User: A phenylalanine sits among mostly polar residues on the strands that form this site. The target is a cytosolic fatty-acid binding protein from Hymenolepididae tapeworms, and the binder is a nanobody, numbered sequentially along its chain.

Target: MEPFIGCWKYQTHENFDKFLNCVGVPYLISKIAVRMPASLSFARTENPDEYRTELSTITKTTGGIFKVGEGFQESTMRGGFMDSKIWLEDGVMKQEQNTDKGLIRTTRKIEGDTMFVTYNVGNIDSSQTYVKTS

Starting nanobody: QVQLVESGGGLVQAGGSLRLSCAASGFTLSEFRNAWYRQAPGKEREWVAAIYPIDDITRYADSVKGRFTISRDNAKNTVYLQMNSLKPEDTAVYYCNVIDIRRPSRPKRYWGQGTQVTVSA

Predicted starting complex, target first:
Amino acid sequence: MEPFIGCWKYQTHENFDKFLNCVGVPYLISKIAVRMPASLSFARTENPDEYRTELSTITKTTGGIFKVGEGFQESTMRGGFMDSKIWLEDGVMKQEQNTDKGLIRTTRKIEGDTMFVTYNVGNIDSSQTYVKTS
Amino acid sequence: QVQLVESGGGLVQAGGSLRLSCAASGFTLSEFRNAWYRQAPGKEREWVAAIYPIDDITRYADSVKGRFTISRDNAKNTVYLQMNSLKPEDTAVYYCNVIDIRRPSRPKRYWGQGTQVTVSA
């Protein structure tokens, strides 16, 4: 987890508007959303082996508290919660999120201060980059 | 054809300054992640500094923070590394690196040939 700890600012995307639409964001909102600032964070809590993740946009912050490899409840942009799990494979962070639109599979890989993120739901693939800010 | 050409290396006494340049042709640097790496003899290449396209966010390795400054001149399509308060441990070949992050699933990486920086005690 150590390389991921900190705050990360969204930079670029590929096909993320289609991904957002596929997971339930209205078409026009998804086109706007990919041009707006967003931040992703991972932090340690006061409890051992426990982490907090947060995704912040100009309108909303979502996330949850988790232990690596254990299921947790993650808040959603639409309100409510979803079943989520985050784990590591050879330094790559993997996440699965169970949604009413399908299973979202996410990977996060770090090269220096750049995080490369991939997303999959159904037959839709997308990606983003983030830069570490703190 | 994409090319990166570094310049500005040389021999300098400890405490001195150098400015490295990386001129790009065949693409627009301001759309990509631009970085400097360095490699000392017998060591692995290490990242030094980077500048990102959105909000020109800059990042530095702890070993150079406060002494080195990365910047970009979009009109000249050139990225710079201003190196101040140089130490003998900064001696290395410095490489310009560009990552095309416009398609994050298929990032393309480009490297310059390197420029030697030697810092004498």

How should I read the results?

Model: The structures and binding effects may be plausible, but all are computed rather than measured. Each candidate is compared with the parent, the best design so far.

User: Nanobody I57 in CDR2 rests against target K9 and V131, while I99 in CDR3 grazes target F116. Is binding gained or reduced with I57V and I99S?

Model: Greatly reduced, the prediction says, with no reliable placement on the target. Both edits remove nonpolar bulk, which may loosen packing, but their effects can't be separated.

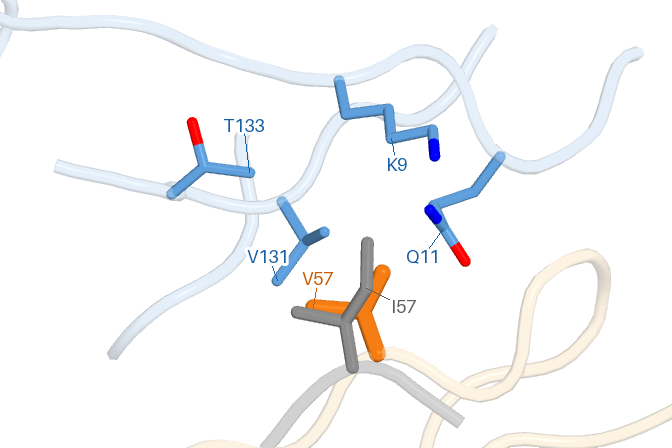
I57V near target K9 and V131, with the old side chain gray, the new one orange and target residues blue. Only one of the repeated predictions is pictured each time, with dashes for its possible hydrogen bonds; a bond that most other predictions lack is treated as absent in the text.

User: Y52 in CDR2 lies against target Q11, T114 and V131, hydrogen bonding to T114 and the D113 and T114 backbone. P104 in CDR3 nestles against target T12 to E14 and S127 to T129. Tell me if Y52F with P104H compromises binding.

Model: Yes, predicted binding is compromised, and the pose is uncertain. Phenylalanine lacks the hydrogen-bonding hydroxyl, and histidine may fit poorly where compact proline sat.

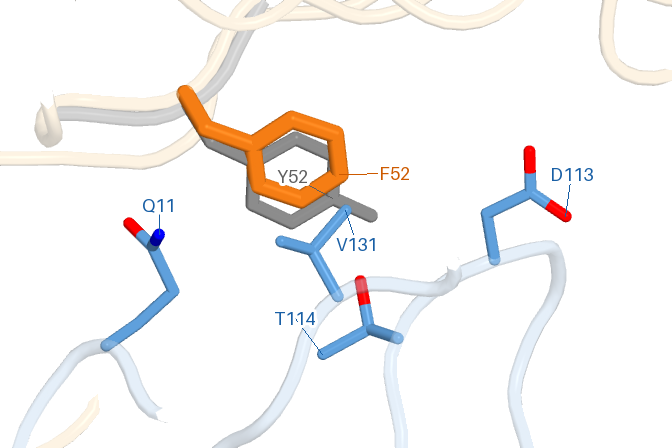
Y52F overlaid on the parent's pose, beside target Q11, D113, T114 and V131.

User: R59 in CDR2 touches target D113, V131 and K132, with a salt bridge to D113 and a hydrogen bond to the K132 backbone. Rate R59H: helps, hurts, or neutral?

Model: It hurts in the model, which finds no dependable pose. Histidine is shorter and mostly uncharged, so it probably can't replace arginine's links to both residues.

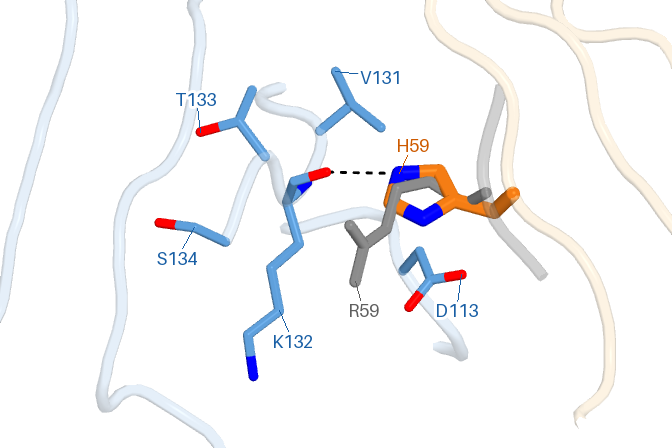
R59H beside target D113, V131 and K132.

User: I need a binder at least as good as the parent. Does I99L, changing the residue that grazes target F116, clear that bar?

Model: Yes, it is predicted to surpass it, and becomes the parent. Leucine still only brushes F116, so contacts don't explain the gain. Its different branching may suit the base of CDR3.

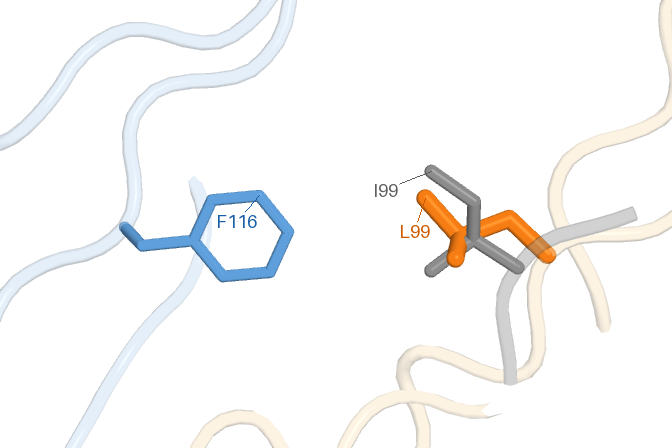
I99L near target F116.

User: In CDR1, L29 has no lasting target contact and R33 now just skims target T114. L29I with R33V: good idea or bad idea?

Model: Good idea: predicted affinity rises, and both edits carry forward. Neither new residue makes steady contact with the target, so any benefit is probably indirect, perhaps through loop shape.

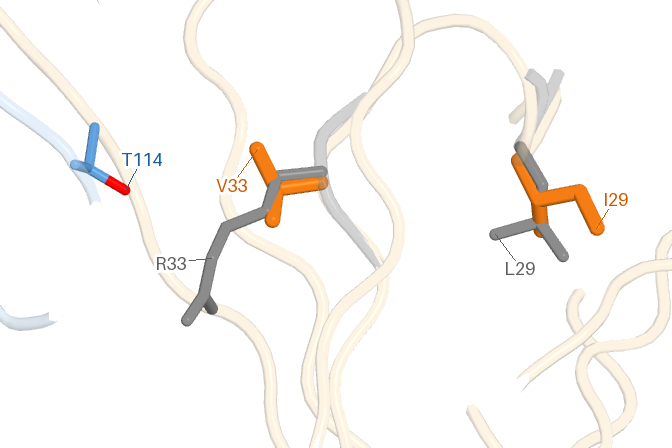
L29I and R33V, with target T114.

User: D55 in CDR2 forms a salt bridge with target K9. S105 in CDR3 hydrogen bonds to target E14 and the S127 backbone. After D55G and S105G, does binding go down?

Model: Yes, the computed drop is large, and no convincing pose remains. Two polar side chains disappear, and glycines may loosen both loops. This pair alone can't show which loss matters.

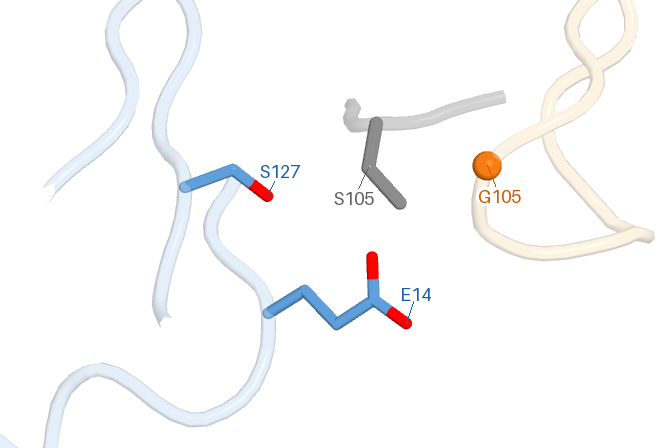
S105G overlaid on the parent's pose, beside target E14 and S127.

User: Y52 still contacts target Q11, T114 and V131, hydrogen bonding to T114. R103 in CDR3 leans on target E14 and forms a salt bridge with it. Is binding gained or reduced with Y52T and R103H?

Model: Sharply reduced in the prediction, with the placement unresolved. Threonine keeps a hydroxyl but lacks the ring's reach, and histidine is probably a weak partner for glutamate.

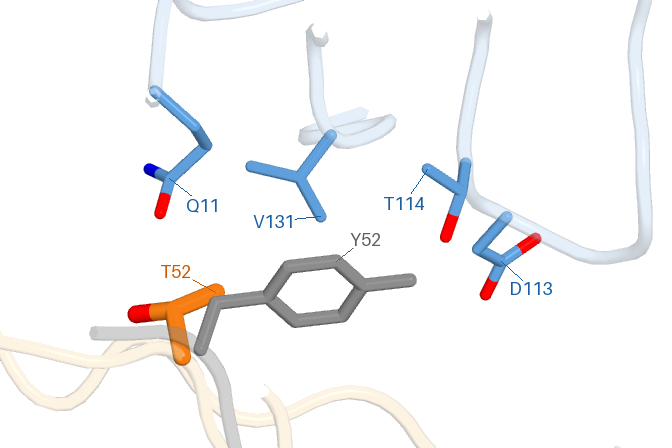
Y52T overlaid on the parent's pose, beside target Q11, T114 and V131.

User: I54 in CDR2 sits against target Q11 and hydrogen bonds to it through the backbone. Tell me if I54H compromises binding.

Model: Yes, modelled binding suffers badly. H54 keeps both interactions, but nanobody Y52 stops packing against target T114, and nanobody S105 loses its backbone bond to target S127. The polar ring may shift how the whole nanobody sits.

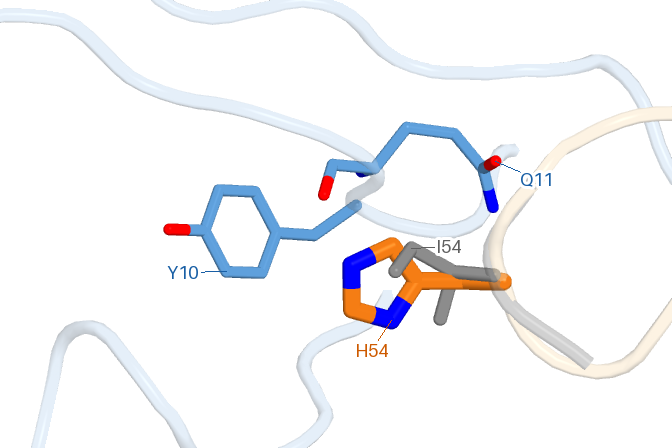
I54H beside target Y10 and Q11.

User: Take I54 on target Q11 again, along with R103 and its salt bridge to target E14. Rate I54P with R103S: helps, hurts, or neutral?

Model: It hurts predicted binding severely, leaving no trustworthy pose. Proline constrains the backbone and could disturb the bond to Q11, while serine cannot form a salt bridge. Either could be responsible.

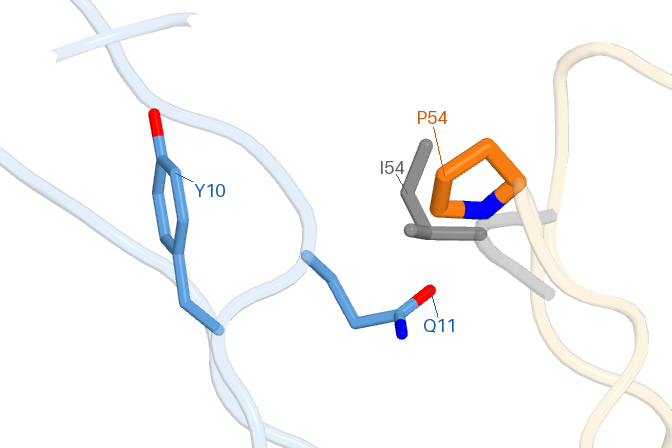
I54P overlaid on the parent's pose, beside target Y10 and Q11.

User: P104 spans the target strands carrying T12 and T129, while R109 in CDR3 now only grazes target E111. Does P104G with R109L at least match the parent?

Model: No, it is expected to fall far short, and its pose is unsettled. Glycine gives up proline's packing surface and rigidity, a plausible cause, though the lost charge at 109 could contribute.

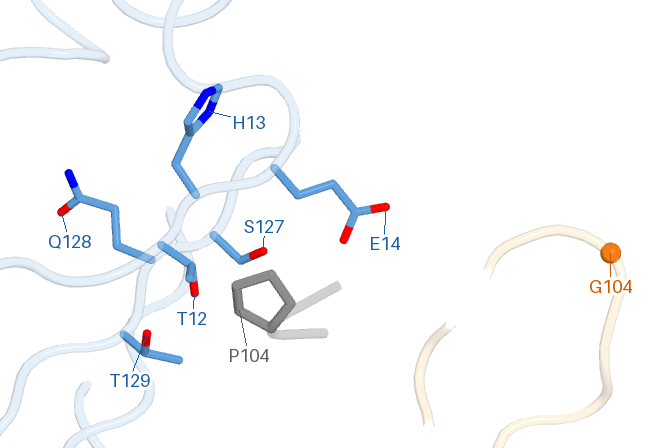
P104G overlaid on the parent's pose, beside target T12 to E14 and S127 to T129.

User: I101 in CDR3 packs against target T12, F116 and T129, with a backbone hydrogen bond to T12. Y52 covers target Q11, T114 and V131. Y52K with I101R: good idea or bad idea?

Model: Bad idea: computed binding plunges, with no credible placement. Both edits put long, charged side chains on uncharged patches, where burying them is likely costly.

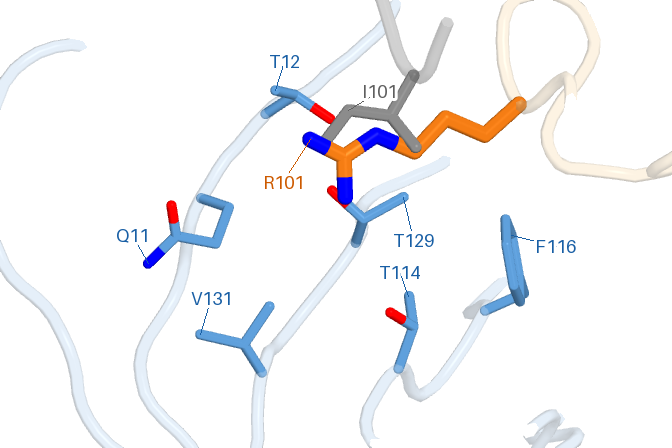
I101R beside target T12, F116 and T129.

User: F32 in CDR1 makes no steady target contact, and D55 pairs with target K9. After F32A and D55G, does binding go down?

Model: No, it is predicted to go up, and this candidate becomes the parent. Neither new residue holds a target contact, so the interface doesn't explain the gain. The K9 salt bridge appears dispensable here, which casts suspicion on S105G in the earlier pair, although the background differs.

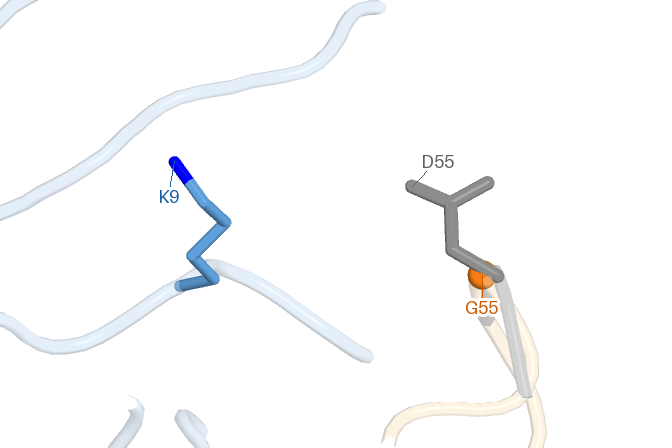
D55G near target K9.

User: Y52 hydrogen bonds to target T114, and R103 pairs with target E14. Is binding gained or reduced with Y52F and R103F?

Model: Heavily reduced in the model, which cannot settle on a pose. Phenylalanine can make neither the hydrogen bond nor the salt bridge, so nonpolar bulk apparently doesn't compensate for losing both.

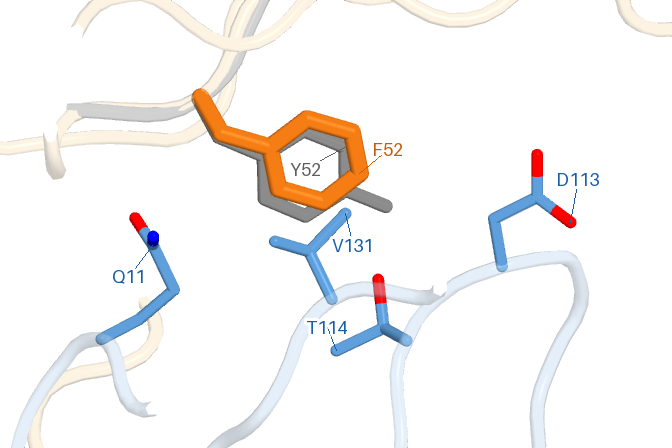
Y52F overlaid on the parent's pose, beside target Q11, D113, T114 and V131.

User: R59 holds target D113 and the K132 backbone, while L99 brushes target F116. Tell me if R59H with L99V compromises binding.

Model: Yes, predicted binding is badly compromised, and the placement is doubtful. R59H was already unfavorable alone, probably through losing the D113 salt bridge. The smaller valine may add to the damage.

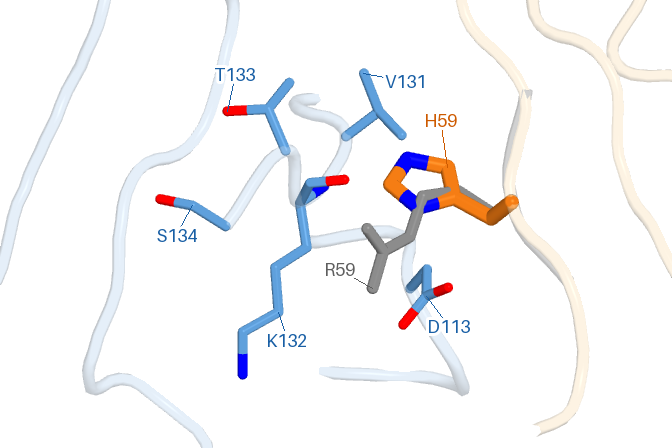
R59H overlaid on the parent's pose, beside target D113 and K132.

User: Y52 lies on target Q11, T114 and V131, and R106 in CDR3 no longer has a steady target contact. Rate Y52S with R106M: helps, hurts, or neutral?

Model: It hurts greatly in the prediction, and no firm pose emerges. Serine is probably too small to cover tyrosine's patch, though an effect of R106M can't be excluded.

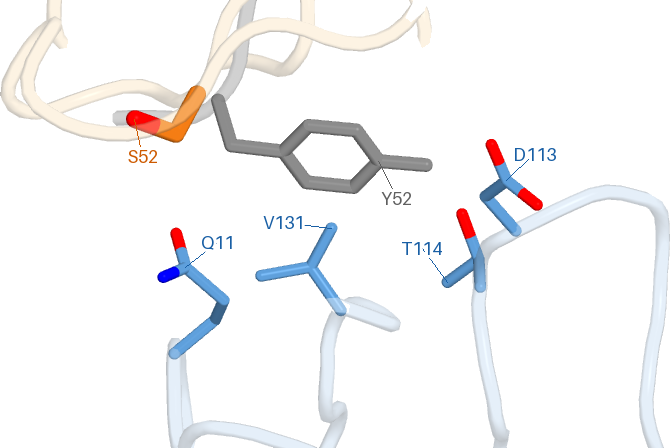
Y52S overlaid on the parent's pose, beside target Q11, T114 and V131.

User: Which design comes out best?

Model: The one carrying L29I, F32A, R33V, D55G and I99L. It is predicted to bind far better than the start, with a confidently modelled interface.

Final nanobody: QVQLVESGGGLVQAGGSLRLSCAASGFTISEAVNAWYRQAPGKEREWVAAIYPIGDITRYADSVKGRFTISRDNAKNTVYLQMNSLKPEDTAVYYCNVLDIRRPSRPKRYWGQGTQVTVSA

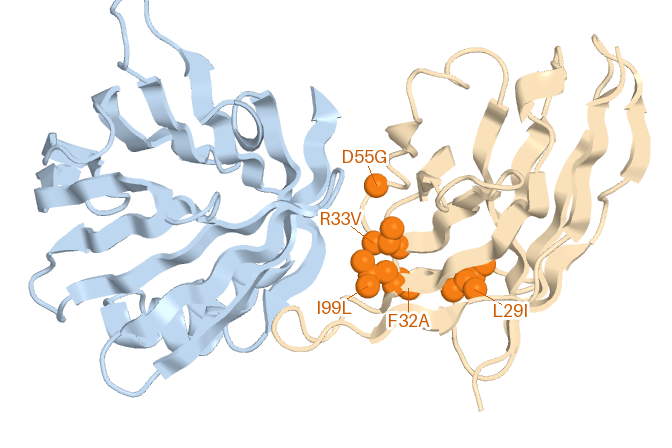
The final complex, with the target pale blue, the nanobody pale orange and the changed side chains as orange spheres.

User: What does this target want from a binder?

Model: The predictions favor keeping two groups of contacts. In CDR2, Y52 supplies a ring and hydroxyl at target T114, I54 a nonpolar side chain on target Q11, and I57 packing against target K9, V131 and T133. R59 provides a long, positive side chain for target D113 and the K132 backbone.

In CDR3, they favor nonpolar I101 and P107 against target F116, compact P104 across the strands, and positive R103 with hydrogen-bonding S105 at target E14. Among these contacts, only positions 54 and 59 have single-edit evidence; the others rest on paired edits or the modelled structure.

The predictions argue against histidine at 54 or 59, glycine at 104 or 105, and charge at 52 or 101. The predicted gains come from the margins, in CDR1 and at positions 55 and 99, where the new side chains have little or no contact with the target.